Scientist: The target is a bacterial DUF3010 family protein, with this sequence: MDQIKSIGIRVTPTSVYFSIISAKGKEIEIIALDIVKCPKSMEIPEQLKFVRNTLGDIINEFKVKNACIRVTESNARKISIHRIYIEGVIQELFASSTIEKYFIGQISNISTKLGIKRNEFKPYADGEIEFPGLENWGNLKIEQRESIMAAISAINI

The starting binder is: MVTIKVLKVYPDKEKPGYNPAEVRYVVEEGGNVEVYYVQVRILDTTDVNSPEDREEIKRLSEEEVN

Colleague: All structures here are computed, and so is every verdict on whether binding rises, falls or stays level; none is measured.

Scientist: Val38, in the binder's third strand, rests against the target's Lys37. Is Val38Ile predicted to help or hurt?

Colleague: It's predicted to hurt. Isoleucine still meets Lys37, and binder Val65 gains a backbone hydrogen bond to that lysine, but binder Pro20 and Arg41 lose contact with target Met42. The extra bulk may shift how the binder sits.

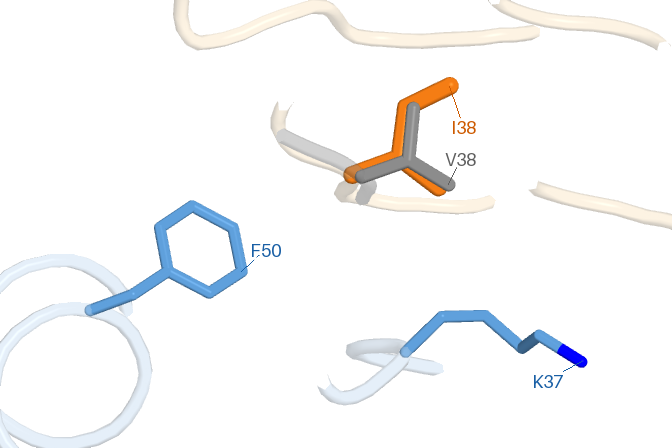
Val38Ile beside target Lys37 and Phe50, with the old side chain in gray, the new one in orange and target residues in blue. In every panel, a dashed line is a polar contact in that particular model; the text counts only contacts that most of the models share.

Scientist: Lys5, in the binder's first strand, has no lasting contact with the target. What's the expected outcome of Lys5Glu?

Colleague: Binding is likely comparable to the parent sequence, the best design so far. Glutamate doesn't engage the target either, which probably explains why reversing the charge matters little. Binder Pro20 comes off target Met42 without evident cost.

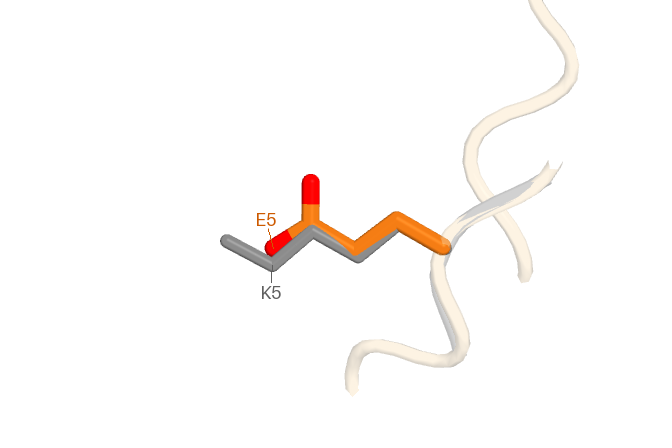
Lys5Glu, with no target residue near enough to draw.

Scientist: Binder Gln39, in the third strand, lies against target Pro39, Met42 and Phe50. What's the likely effect of Gln39Met?

Colleague: No real change in predicted binding. Methionine touches the same residues, while binder Arg41 leaves Met42. A nonpolar side chain ought to suit this greasy patch, but at roughly glutamine's length it seems to offer no advantage.

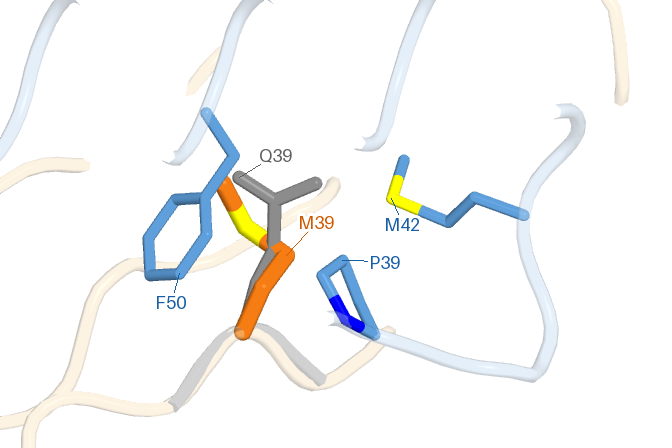
Gln39Met with target Pro39, Met42 and Phe50.

Scientist: Back to binder Val38, against target Lys37. With Val38Arg, does the modelled binder hold on any differently?

Colleague: Yes, it's predicted to lose much of its hold. The mutant has no reliable bound arrangement, so I can't describe its contacts. A long, positive side chain beside a lysine could bring both crowding and repulsion.

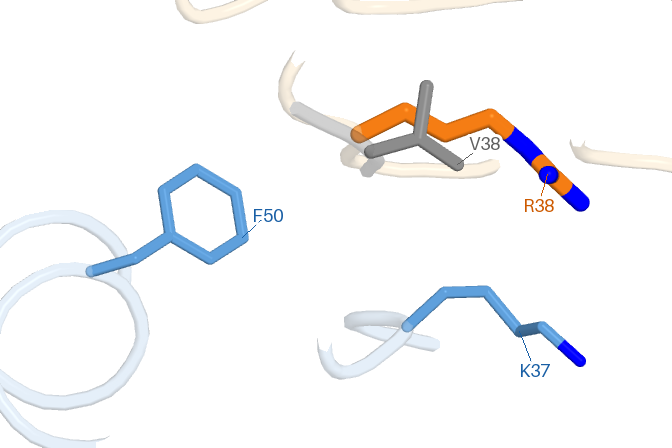
Val38Arg with target Lys37 and Phe50.

Scientist: Val65, in the binder's helix, only grazes target Lys37. Should Val65Ala help or hurt?

Colleague: Neither, by prediction. Alanine grazes Lys37 too, so the methyl groups it lacks were probably doing little for the interface.

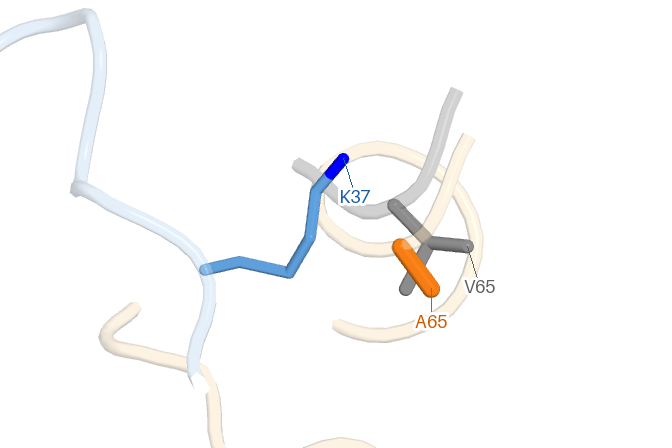
Val65Ala with target Lys37.

Scientist: Glu63, in the same helix, makes marginal contact with target Lys40. How is Glu63Asp expected to compare with the parent sequence?

Colleague: Likely about equal in binding. Asp63 makes a backbone hydrogen bond with Lys40, but that brings no clear benefit. The mutation keeps the charge and only shortens a side chain that seems peripheral.

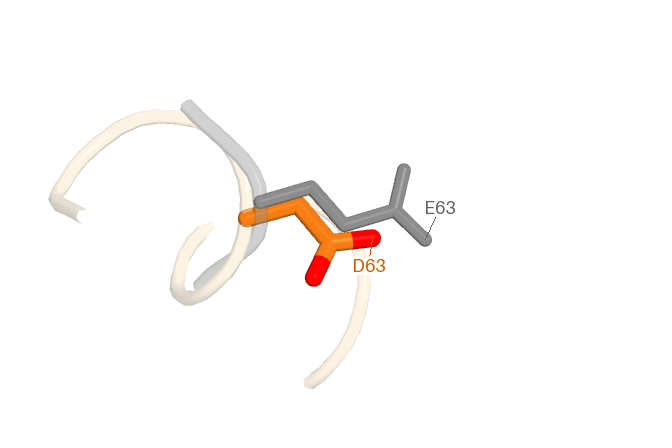
Glu63Asp, with no target residue drawn.

Scientist: Binder Val35, in the third strand, sits against target Asp34 and pairs backbone to backbone with target Ile35. What is Val35Tyr likely to do?

Colleague: A loss in binding is predicted. Tyrosine keeps those contacts and adds a backbone hydrogen bond with Asp34. Binder Glu34 also gains a hydrogen bond to target Gln144, and binder Glu64 settles against target Lys40. The contacts don't explain the loss, though a large ring may suit this strand pairing less well than a compact, branched side chain.

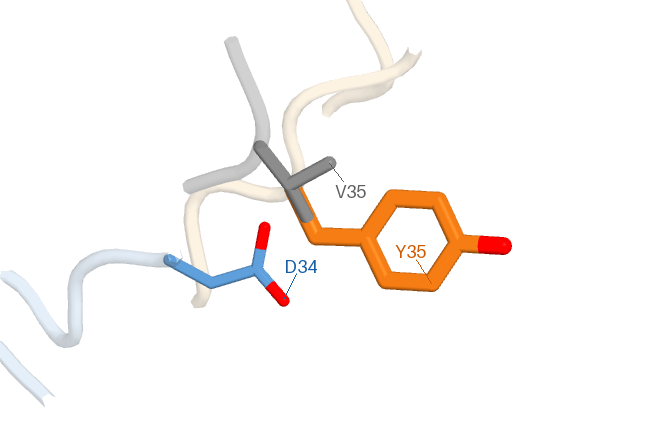
Val35Tyr with target Asp34.

Scientist: Next door, binder Glu34 has no persistent target contact. Does Glu34Asp change the predicted hold?

Colleague: Not really; it's expected to be the same as before. Aspartate keeps the charge and also stays clear of the target. Binder Pro20 again slips off target Met42, so losing that contact needn't be costly.

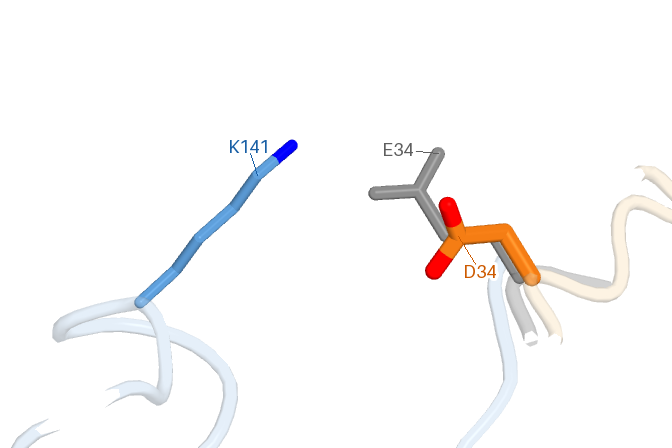
Glu34Asp with target Lys141.

Scientist: Return to binder Gln39, on target Pro39, Met42 and Phe50. Would Gln39Ala help or hurt in the predictions?

Colleague: It helps predicted binding, and this mutant becomes the parent sequence. Alanine still reaches the same residues, while binder Glu14 now rests on target Glu46 and binder Glu22 on target Thr54. Since methionine changed little, small size looks more important than simply removing polarity. A short side chain may let the surfaces settle closer.

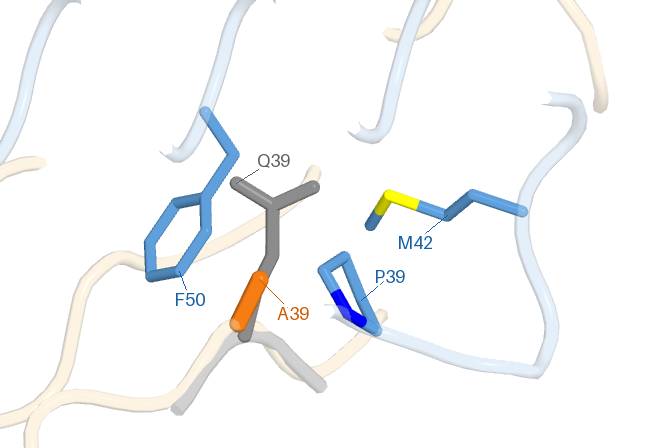
Gln39Ala with target Pro39, Met42 and Phe50.

Scientist: Binder Tyr37, in the third strand, contacts target Phe18, Asp34, Val36, Thr54 and Ile58, and its backbone hydrogen-bonds to those of target Ile35 and Lys37. What's expected of Tyr37Glu?

Colleague: Binding is likely to be severely impaired relative to the parent sequence. The backbone pairing survives, as does contact with Val36 and Thr54, but Phe18 and Ile58 are out of reach. Glutamate also puts a negative charge near Asp34. Lost nonpolar packing and repulsion probably compound each other.

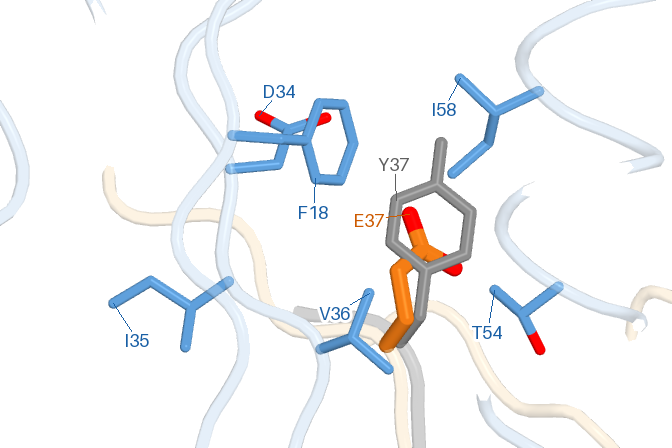
Tyr37Glu with target Phe18, Asp34, Val36, Thr54 and Ile58.

Scientist: Glu14, in a binder loop, hydrogen-bonds to the backbone of target Glu43 and lies against both Glu43 and Glu46, close to the latter's like charge. What's the likely effect of Glu14Phe?

Colleague: Likely no real change in binding. Phenylalanine only brushes Glu46, and binder Arg41 forms a salt bridge with that glutamate. The lost hydrogen bond and packing may be offset by the more favorable charges.

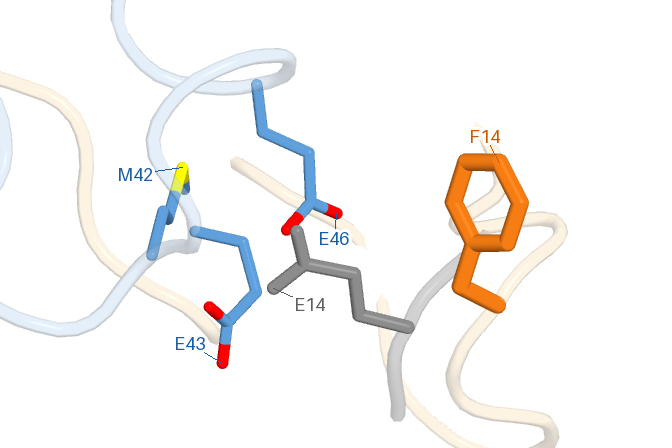
Glu14Phe with target Met42, Glu43 and Glu46.

Scientist: Glu64, in the binder's helix, lightly skims the target from Lys37 through Ser41. With Glu64Trp, is the hold expected to differ?

Colleague: Yes, the predicted hold is far weaker. Tryptophan lies against Lys40 and Ser41, so the contacts alone don't account for it. Perhaps the bulky ring fits poorly against this loop, or the negative charge was useful near the target's lysines.

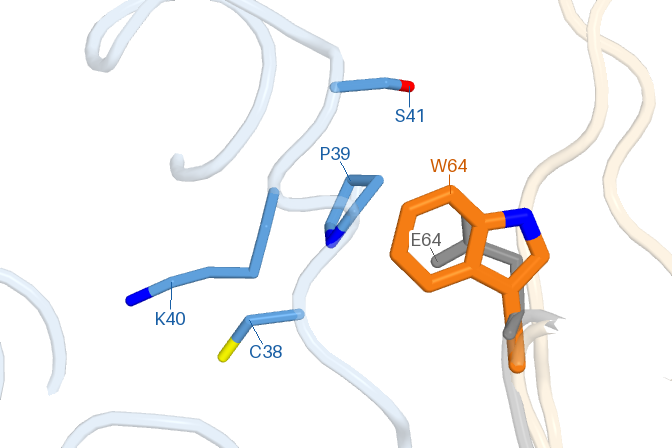
Glu64Trp with target Cys38, Pro39, Lys40 and Ser41.

Scientist: Take binder Tyr37 again, spanning target Phe18, Asp34, Val36, Thr54 and Ile58. Is Tyr37Val predicted to help or hurt?

Colleague: It hurts predicted binding, though less than glutamate. Valine keeps the backbone pairing and touches Val36 and Thr54, but loses Phe18, Asp34 and Ile58. Being nonpolar and suited to a strand apparently isn't enough; the site seems to need the ring's reach. Glutamate's charge would explain its additional penalty.

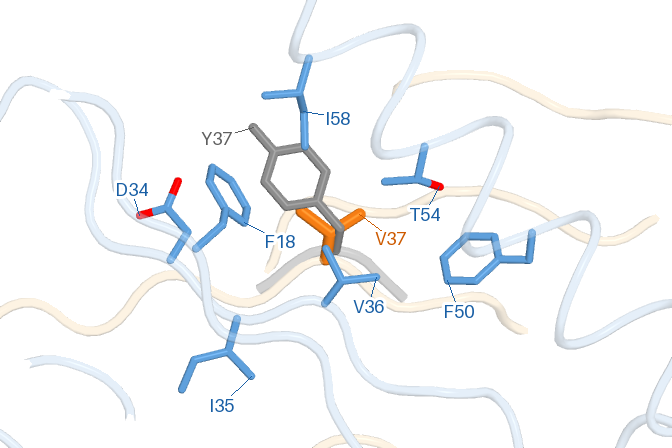
Tyr37Val with target Phe18, Asp34, Val36, Thr54 and Ile58.

Scientist: Tyr10, in the binder's first strand, leans on target Lys49. What's the expected outcome of Tyr10Lys?

Colleague: Likely weaker binding than the parent sequence. Lys10 finds no stable target contact, and binder Glu22 stops packing on target Thr54. An aromatic ring can lie along a lysine's hydrocarbon stem, whereas another lysine would tend to be repelled.

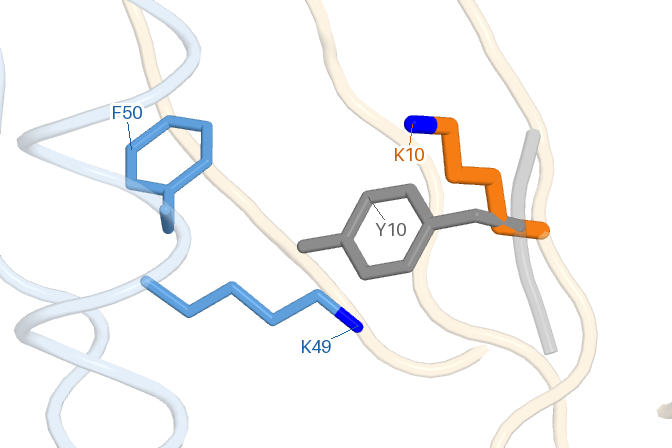
Tyr10Lys with target Lys49 and Phe50.

Scientist: Pro20, in the binder's second strand, touches target Met42. What is Pro20Arg likely to do?

Colleague: Predicted binding hardly moves. Arginine keeps the Met42 contact, presumably through its hydrocarbon stem. Binder Glu14 gains contact with Met42 while binder Arg41 loses it, and binder Glu64 meets target Lys40. Binder Glu22 moves off target Thr54 and away from Asp57, but binder Lys13 approaches the like charge of target Lys49. These shifts may roughly cancel.

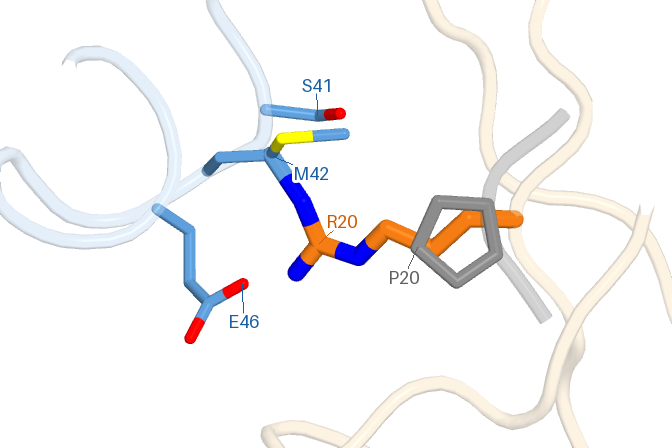
Pro20Arg with target Ser41, Met42 and Glu46.

Scientist: If binder Val38, on target Lys37, is swapped by Val38Trp, does the modelled hold change?

Colleague: Yes, it's expected to weaken drastically. Tryptophan still touches Lys37, so no missing contact explains it. With isoleucine, arginine and tryptophan all predicted to trail valine, I infer that there's little spare room here.

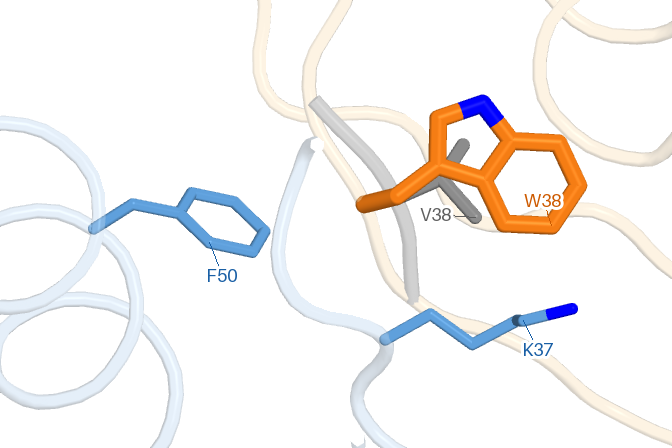
Val38Trp with target Lys37 and Phe50.

Scientist: Glu22, in the binder's second strand, lies against target Phe50 and Thr54, hydrogen-bonds to Thr54, and sits near negatively charged Asp57. Should Glu22Thr help or hurt?

Colleague: It's predicted to help, and joins Gln39Ala in the parent sequence. Threonine keeps only the Phe50 contact, but it removes the like charge near Asp57, and its branched shape suits a strand. Those advantages plausibly outweigh the lost hydrogen bond.

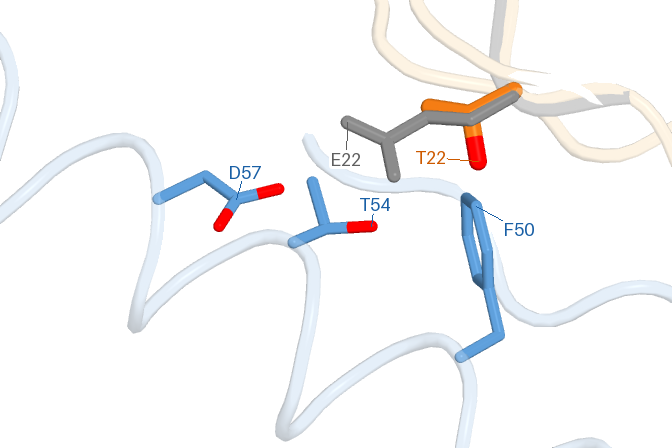
Glu22Thr with target Phe50, Thr54 and Asp57.

Scientist: Binder Val35 still rests on target Asp34 and pairs with the backbone of target Ile35. How should Val35Ile compare with the parent sequence?

Colleague: Its binding is likely comparable. Isoleucine preserves both interactions, although binder Tyr37 loses touch with Asp34. Unlike tyrosine, it shares valine's branching next to the backbone, which may be why it's tolerated.

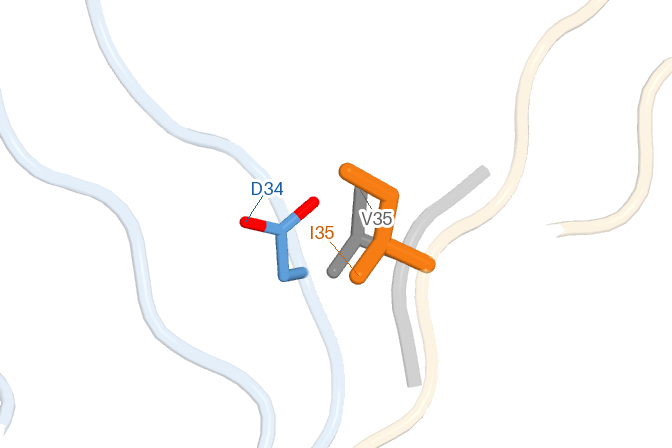
Val35Ile with target Asp34.

Scientist: What's the likely effect of Pro20Val, where the binder's proline meets target Met42?

Colleague: Likely a gain in binding, so it's carried forward. Valine stays on Met42, binder Glu14 now reaches that methionine too, and binder Asp12 is no longer close to the like charge of target Glu46. Arginine also replaced proline and brought Glu14 to Met42 without a net gain, so the benefit probably depends on valine's compact, nonpolar, strand-favoring shape.

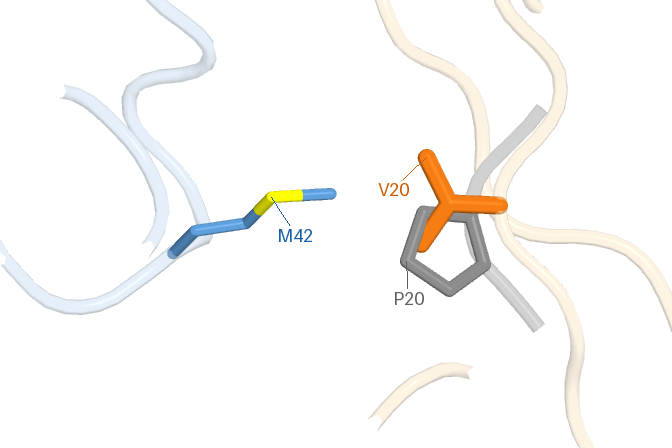
Pro20Val with target Met42.

Scientist: Which design is best overall?

Colleague: The one combining Gln39Ala, Glu22Thr and Pro20Val. It's predicted to bind far better than the starting binder, and its interface is modelled with confidence. Its sequence is: MVTIKVLKVYPDKEKPGYNVATVRYVVEEGGNVEVYYVAVRILDTTDVNSPEDREEIKRLSEEEVN

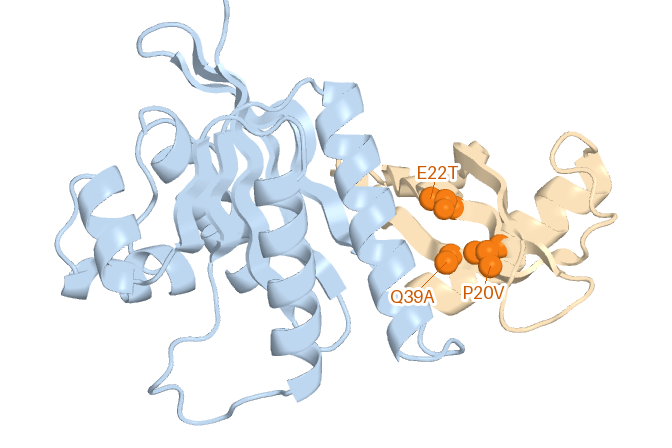
The whole final complex, with the target in pale blue, the binder in pale orange and the side chains that differ from the start as orange spheres.

Scientist: What does this target want from a binder?

Colleague: The predictions favor a binder strand that pairs with the backbone of target Ile35 and Lys37. Along that binder strand, they favor valine or isoleucine at 35, a large aromatic side chain like tyrosine at 37 to reach target Phe18 and Ile58, valine at 38, and a small alanine at 39 against target Pro39 and Phe50.

Beside it, they favor compact, uncharged binder residues: Val20 on target Met42 and Thr22 on target Phe50. Binder Tyr10, by target Lys49, is worth keeping. Binder Tyr36 on target Ile35 and Lys37, and the salt bridge from binder Lys8 to target Asp57, also belong to the modelled interface, though no mutant tests them. Binder positions 5, 14, 34, 63 and 65 tolerate the substitutions tried.

The predictions argue against extra bulk at binder position 38, large rings at 35 or 64, and a shorter side chain at 37. They also disfavor negative charge facing target Asp34 or Asp57, and lysine in place of the ring beside target Lys49. Good fit and compatible charge appear to matter more here than simply adding contacts.